The target is a putative pre-16S rRNA nuclease from an unclassified Ignavibacteriota bacterium, and the sequence used here may be a single domain of it.

Target sequence: MSKYKYKRIVCFDYGLKRIGFAVSDELHITVRPHRLFDATSKSLFDDILEELKLQNAGLIVIGQPIRYDGQSSEVLEAIENFREKLSAITKIDVTLYDENFSSKEAMSMMLANGKKKKDRRKKGNLDMTAAAVILRNFINENE

The binder is a nanobody of 113 residues. Both chains are numbered sequentially, with no antibody numbering scheme.

Starting nanobody: DVQLQASGGGSVQAGGSLRLSCVASQNLSNFEFIGWYRQVPGSQRERVALIYKDFINYAGSVEGRFTISRDNAKNSIYLQMNNLKPEDSAVYYCRADSTPFYWGQGTQVTVSS

In silico complex, binder last:
């Protein structure tokens, strides 16, 4: 982790339609949900490259679900493809992080942060919060 | 589906050069990501060079020695390999875009010391 001091760690929660994105501070103490990307956008990777520069990102974390059923193979292949593309177009280190959290955990984090009931119902908030949960867990395990 | 045919491999002495080519079954302008990969038996396939729009990435081990290019009129991707080293020996594959994953047939490059 000292390798990335004074650069943010960012996290993607990849989905076939929506990608949640969360960022840390430059000292890796706090994490926050930040935005969504449209996974089907033709400008997706241009938008991601711009965001990575704005955040001064030093490490990219991509959450991947633990495989346990046949439905995960399509998503896992898409995640690996996403990782490969990012690693090819940036000079930023990219790592996969095995996750076992769900939208239920993201909901719990939103409740702890005092989000209004209306905001908790937005799927975008759940996706961004899931990315923040993944990033928090990654940082805690890699301190 | 995209079908890819890689060719131009062969045997060469260290310090020599080879030019690989890959012909795609579709118009290359349809793809944002185009690249070359290589694999040594028993190892995972590794990226050698990749084009994304105007951006080009090279593996550190080949930077300055290899050049990727494309010719949209011929639907072809090229890899110019100069100052070849024995550790460059591998089967080389070309790839266009990510989904679905379709690898071209590989072409063997063998560099003798």
């Amino acid at each position: 982790m000292s390798k990335y001091k004074y650069k943010r760690i960012v996290c993607f929660d990849y989905g076939l339609k929506r990608i949640g994105f969360a960022v840390s501070d430059e000292l890796h103490i706090t994490v926050r949900p930040h935005r969504l990307f449209d996974a089907t956008s033709k400008s997706l990777f241009d938008d991601i490259l711009e965001e990575l520069k704005l955040q001064n990102a030093g490490l990219i974390v991509i959450g991947q679900p633990i495989r346990y059923d046949g439905q995960s193979s399509e998503v896992l292949e898409a995640i690996e493809n996403f990782r490969e593309k990012l690693s090819a177009i940036t000079k930023i280190d990219v790592t996969l992080y095995d996750e076992n959290f769900s939208s239920k955990e993201a909901m719990s984090m939103m409740l702890a942060n005092g989000k209004k009931k209306k905001d908790r119902r937005k799927k975008g908030n759940l996706d961004m919060t899931a990315a923040a949960v993944i990033l928090r867990n990654f940082i805690n395990e890699n301190e | 589906d995209v079908q890819l045919q890689a060719s131009g491999g062969g045997s060469v002495q260290a310090g020599g050069s080879l030019r690989l080519s890959c012909v795609a079954s579709q118009n290359l302008s349809n793809f944002e990501f185009i690249g070359w990969y290589r694999q040594v038996p028993g190892s995972q396939r590794e990226r050698v060079a990749l084009i994304y729009k105007d951006f080009i990435n090279y593996a550190g081990s080949v930077e300055g020695r290899f050049t990727i290019s494309r010719d949209n009129a011929k639907n072809s991707i090229y890899l110019q390999m100069n100052n070849l080293k024995p550790e460059d020996s591998a089967v080389y594959y070309c790839r266009a875009d990510s989904t679905p994953f379709y690898w071209g047939q590989g072409t063997q490059v063998t560099v003798s010391s």

The site on the target is mostly helical. Phe45, Leu49, Ala88 and Ile89 offer nonpolar surface, while Asp46, Asn81, Glu84, Lys85, Ser87 and the loop residue Lys42 offer charges and hydrogen bonds. The nanobody meets it with its three binding loops, CDR1 to CDR3, and with framework residues Tyr37 and Arg47. Every structure here is predicted, and every binding outcome is computed from those structures rather than measured.

## Tyrosine at position 33

The first candidate puts tyrosine in place of the binder's Phe33, a CDR1 residue that rests against the target's Phe45, Lys85 and Ile89. After this mutation, the binder is predicted to bind far more loosely than the starting design. No reliable bound arrangement emerges. Tyrosine adds only a hydroxyl, so the ring may sit in a space too tight or too nonpolar for one.

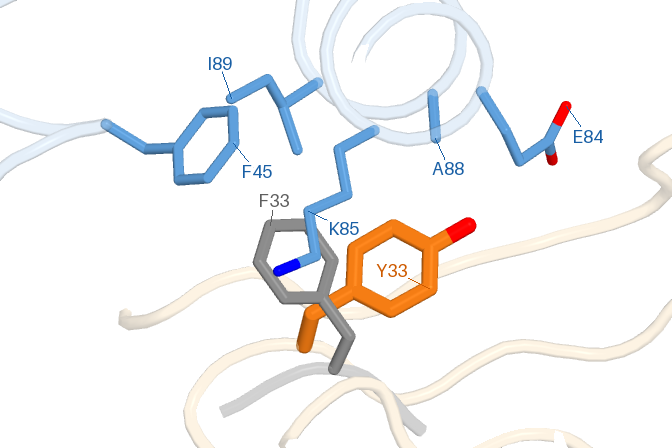
Tyrosine in place of Phe33 near the target's Phe45, Lys85 and Ile89, with the old side chain gray, the new one orange and target residues blue. These views use one predicted model apiece and draw its polar contacts as dashes; the text follows the consensus of the predictions, so the two can differ.

## Glutamate at position 33

Next comes glutamate in place of the same Phe33. The substitution is predicted to reduce affinity sharply, and the complex cannot be modelled with confidence. Although the target's Lys85 could in principle pair with an acid, losing the ring and bringing a charge up to Phe45 and Ile89 probably costs much more.

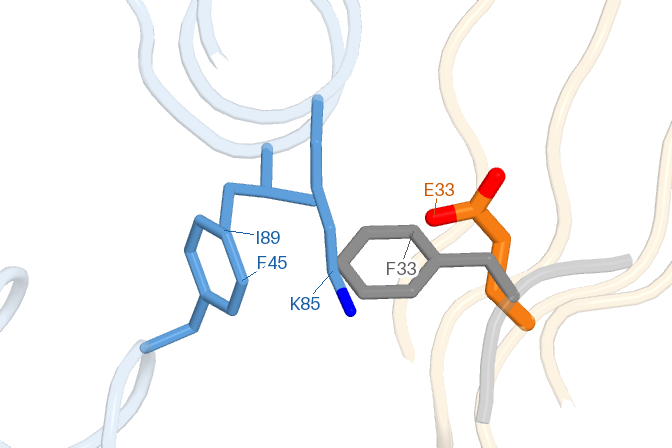
Glutamate in place of Phe33, with the target's Phe45, Lys85 and Ile89.

## Serine at 33, proline at 95

This candidate has serine in place of Phe33 and proline in place of Arg95, a CDR3 residue that hydrogen bonds to the target's Asn81. If both are applied, binding is expected to go down steeply. The nanobody finds no convincing placement. Serine gives up the ring's packing, while proline gives up the hydrogen bond and may distort the backbone. Either could be responsible.

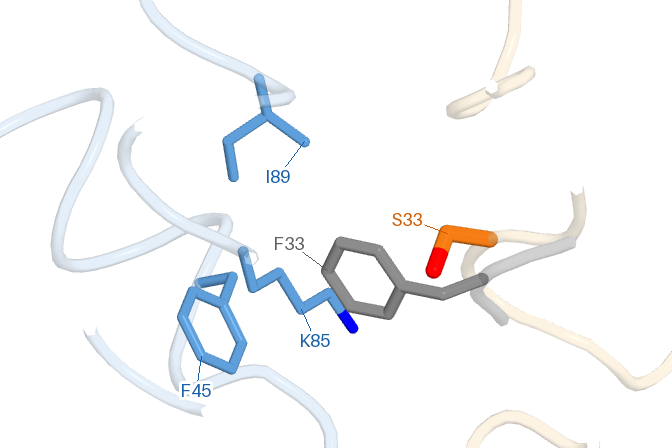
Serine in place of Phe33, with the target's Phe45, Lys85 and Ile89.

## Glutamate at position 52

The binder's Tyr52, in CDR2, packs against the target's Phe45 and Ile89 and hydrogen bonds to Asp46. With glutamate in its place, the computed binding call is a large loss, with no trustworthy structure of the complex. Glutamate lacks the ring's broad surface and would probably be repelled by Asp46.

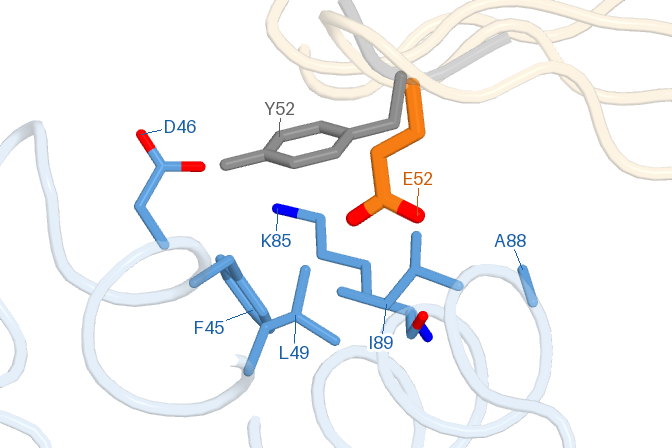
Glutamate in place of Tyr52, overlaid on the earlier pose, with the target's Phe45, Asp46 and Ile89.

## Serine at position 52

Serine in place of Tyr52 keeps a hydroxyl but removes the ring. After this mutation, the binder is expected to bind much more loosely, and its position is again uncertain. So short a side chain presumably can neither cover the target's Phe45 and Ile89 nor carry its hydroxyl out to Asp46.

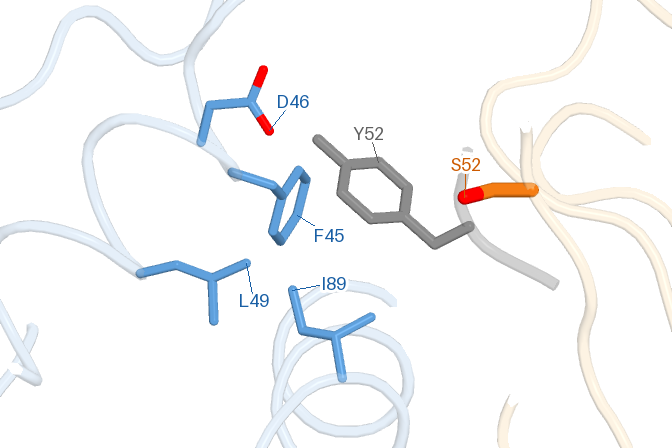
Serine in place of Tyr52, overlaid on the earlier pose, with the target's Phe45, Asp46 and Ile89.

## Lysine at 52 and 57

Here lysine goes in place of both Tyr52 and Asn57. The latter, also in CDR2, touches the target's Ala88 and hydrogen bonds to its backbone. The pair is predicted to reduce affinity greatly, leaving no dependable pose. Any attraction between Lys52 and the target's Asp46 apparently fails to compensate, though the two mutations cannot be judged separately.

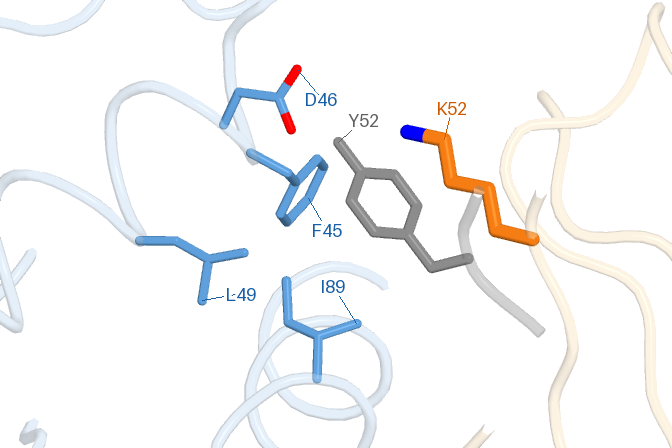
Lysine in place of Tyr52, overlaid on the earlier pose, with the target's Phe45, Asp46 and Ile89.

## Arginine at 53, threonine at 98

This candidate has arginine in place of Lys53, which forms a salt bridge from CDR2 to the target's Asp46. It also has threonine in place of Ser98, a CDR3 residue that only grazes Asn81 and Lys85. If both are applied, binding is expected to go up, and this becomes the best design so far.

Arg53 keeps the salt bridge and adds a hydrogen bond to the backbone of the target's Lys42, while Thr98 makes no consistent contact. Arginine's branched tip can serve two partners at once, which is a plausible explanation, but neither mutation is tried alone. Both carry forward.

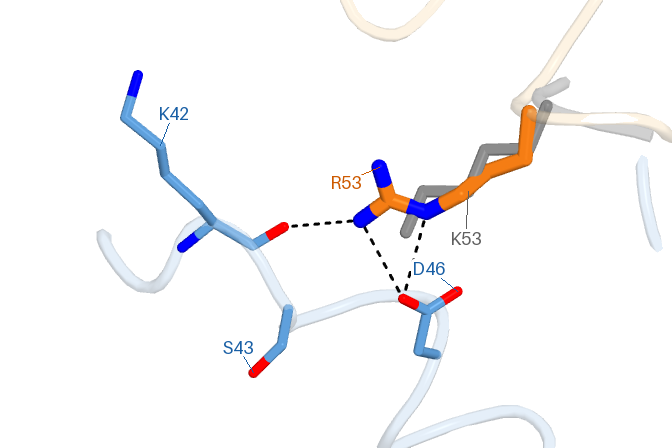
Arginine in place of Lys53, with the target's Lys42, Ser43 and Asp46.

## Valine at 33, isoleucine at 50

Valine in place of Phe33 is paired with isoleucine in place of Leu50, a CDR2 residue that starts out against the target's Ala88. The predicted binding call is a large loss against the best design so far, and no clear docking position appears. Both new residues are nonpolar, so shape may matter: valine is much smaller than phenylalanine, and isoleucine branches closer to the backbone than leucine. Their separate effects are unknown.

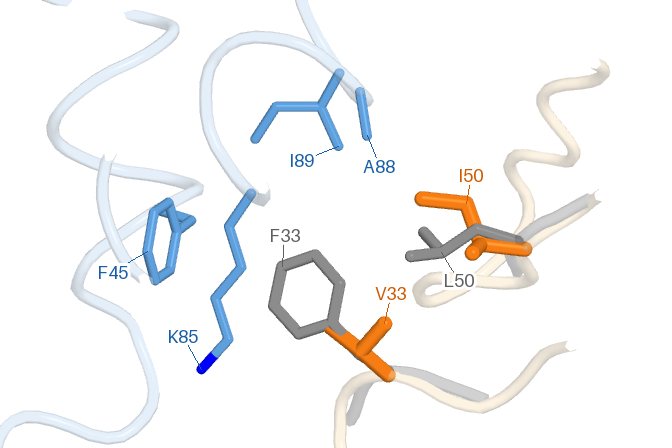
Valine in place of Phe33 and isoleucine in place of Leu50, overlaid on the earlier pose, with the target's Phe45, Lys85, Ala88 and Ile89.

## Isoleucine at position 55

The binder's Phe55, in CDR2, leans on the target's Ile89. With isoleucine in its place, the binder is predicted to bind more tightly, and the mutation joins the best design so far. Ile55 touches the same Ile89, so no new partner explains the gain. A compact branched side chain may simply fit there better than a flat ring.

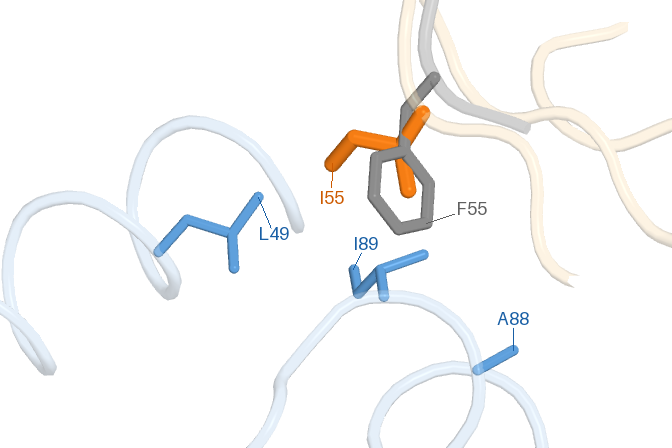
Isoleucine in place of Phe55, with the target's Leu49, Ala88 and Ile89.

## Valine at 55, tyrosine at 101

Valine now goes in place of Ile55, the contact with Ile89, and tyrosine in place of Phe101, a CDR3 residue that just brushes the target's Asn81. Together they are predicted to reduce affinity, and neither is kept.

Tyr101 packs against Asn81, and the binder's Glu32 picks up contacts with Ser43 and Phe45. However, Val55 has no lasting hold on the target, and the binder's Arg47 loses a hydrogen bond to the backbone of Glu84. Valine may be too short to reach Ile89, although tyrosine could share the blame.

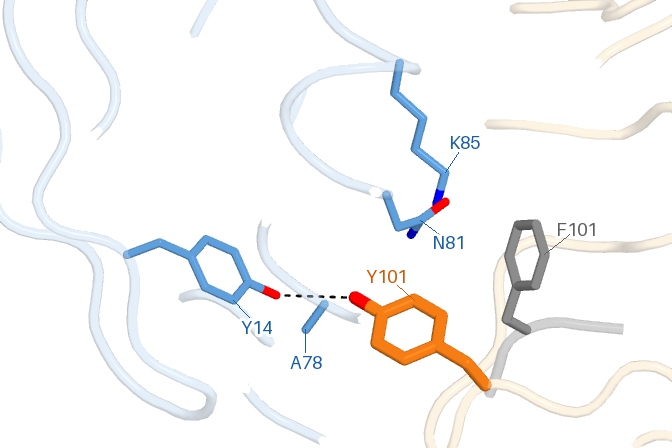
Tyrosine in place of Phe101, with the target's Ala78, Asn81 and Lys85.

## Aspartate at 50, leucine at 101

This candidate has aspartate in place of Leu50, near the target's Ala88, and leucine in place of Phe101, at the edge of Asn81. If both are applied, binding is expected to fall a long way. The modelling yields no credible complex. A charge in a nonpolar contact is the likelier cause, but Leu101 may contribute.

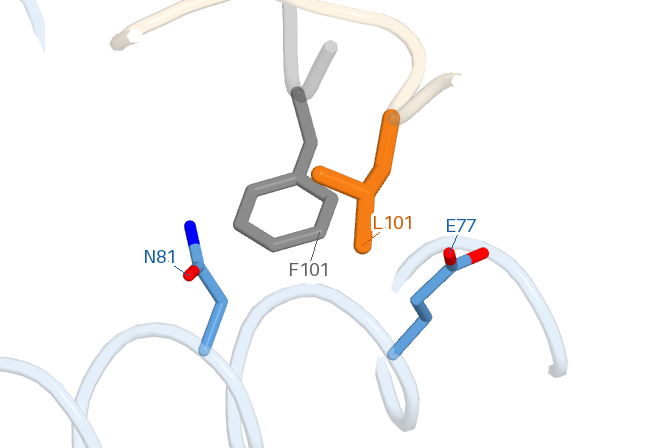
Leucine in place of Phe101, overlaid on the earlier pose, with the target's Glu77 and Asn81.

## Leucine at position 52

Leucine goes in place of Tyr52, which at this stage packs on the target's Phe45 and Ile89 and hydrogen bonds to both the side chain and backbone of Asp46. The computed binding call is a large loss.

Leu52 packs against Phe45, Lys85 and Ile89 but cannot make those hydrogen bonds, and the nanobody shifts. Its Glu32 trades contact with Lys42 for a salt bridge to Lys85, and its Phe33 comes away from Phe45 and Ile89. Nonpolar bulk alone seems insufficient: tyrosine probably also holds the neighboring ring in position.

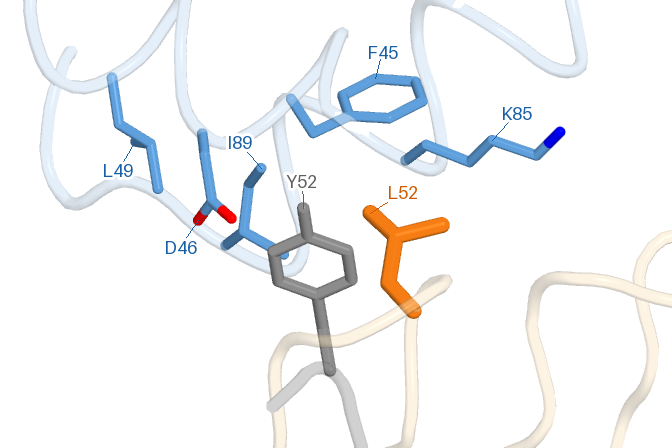
Leucine in place of Tyr52, with the target's Phe45, Asp46, Lys85 and Ile89.

## Histidine at position 95

The binder's Arg95 hydrogen bonds to the target's Asn81 but also sits close to the positively charged Lys85. With histidine in its place, the binder is predicted to bind more tightly, giving a new best design so far.

His95 hydrogen bonds to Lys85. The binder's Asp97 takes over as a partner for Asn81, and Leu50 gains packing against Lys85. Histidine is usually uncharged and can accept a hydrogen bond, so it probably turns a repulsion into an attraction.

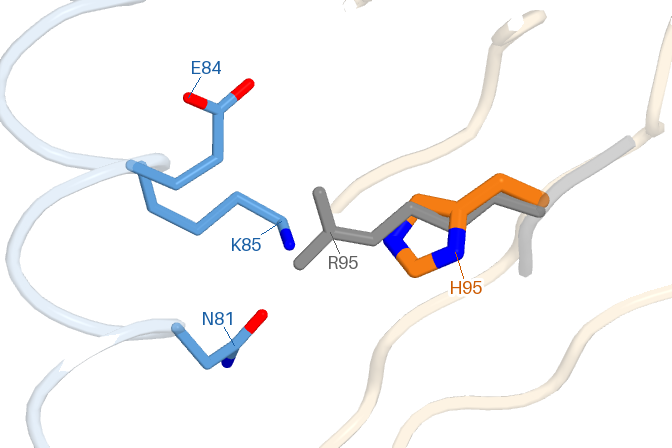
Histidine in place of Arg95, with the target's Asn81, Glu84 and Lys85.

## Tryptophan at position 57

Next is tryptophan in place of Asn57, which touches the target's Ala88 and hydrogen bonds to its backbone. The substitution is predicted to reduce affinity severely, and it is dropped.

Trp57 still touches Ala88, but the hydrogen bond disappears and the nanobody moves. Its Tyr37 loses Glu84 and its Arg47 loses Ala88, while Glu32 gains contacts with Ser43 and Leu44. The bulky rings seem to push the framework away from the target helix.

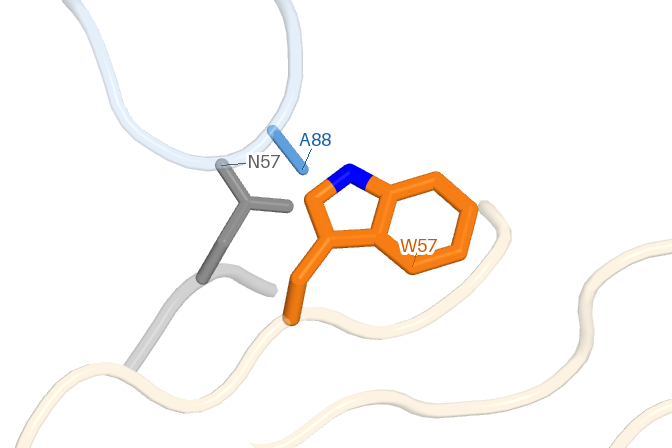
Tryptophan in place of Asn57, with the target's Ala88.

## Tyrosine at position 57

If tyrosine goes in place of the same Asn57, binding is expected to go down, and the best design so far stands.

Tyr57 packs against the target's Ala88 and Ile89 but lacks the backbone hydrogen bond. The binder's Ile55 loses Ile89, and Arg47 loses its bond to the backbone of Glu84, although Glu32 gains contacts from Ser43 to Phe45. As with tryptophan, the added bulk appears to come at the expense of existing contacts.

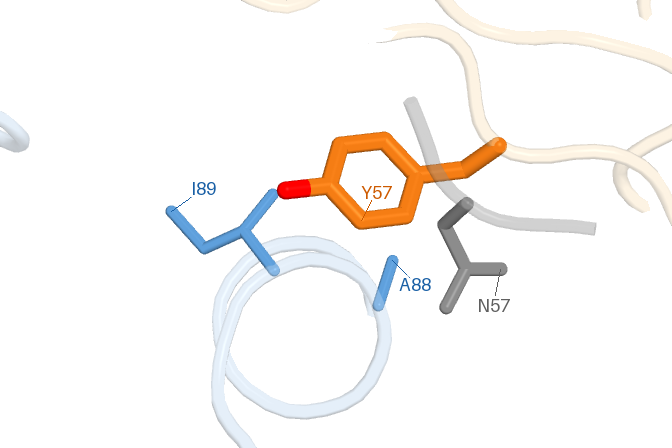
Tyrosine in place of Asn57, with the target's Ala88 and Ile89.

## The overall best design

The best design carries Arg53, Ile55, His95 and Thr98. It is predicted to bind far better than the starting nanobody, with a confidently modelled interface.

Final nanobody: DVQLQASGGGSVQAGGSLRLSCVASQNLSNFEFIGWYRQVPGSQRERVALIYRDIINYAGSVEGRFTISRDNAKNSIYLQMNNLKPEDSAVYYCHADTTPFYWGQGTQVTVSS

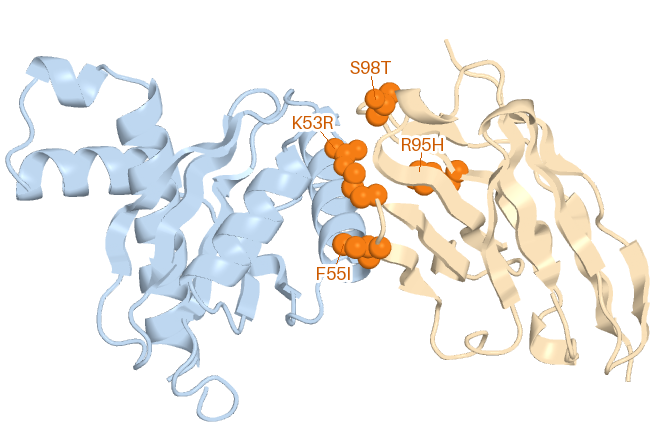
The whole final complex, with the target pale blue, the binder pale orange and the side chains that differ from the start as orange spheres.

## What this target wants

The predictions favor two aromatic binder residues over the target's Phe45 and Ile89: phenylalanine at 33, and tyrosine at 52, which also hydrogen bonds to Asp46. Beside them, they favor isoleucine at 55 against Ile89 and asparagine at 57 for the backbone of Ala88. Leucine at 50 fits in too, though it is only changed in paired mutations.

Around this core, the models favor well-matched polar groups. Arginine at 53, tried only alongside Thr98, engages the target's Asp46 and the backbone of Lys42. Histidine at 95 and aspartate at 97 suit Lys85, with the aspartate also reaching Asn81. The binder's Tyr37 and Arg47, never mutated here, hold Glu84.

The predictions argue against replacing either core ring, even with a close relative, and against large aromatics at 57 or a positive charge facing Lys85. With less certainty, they also discourage an acid at 50 and a side chain shorter than isoleucine at 55.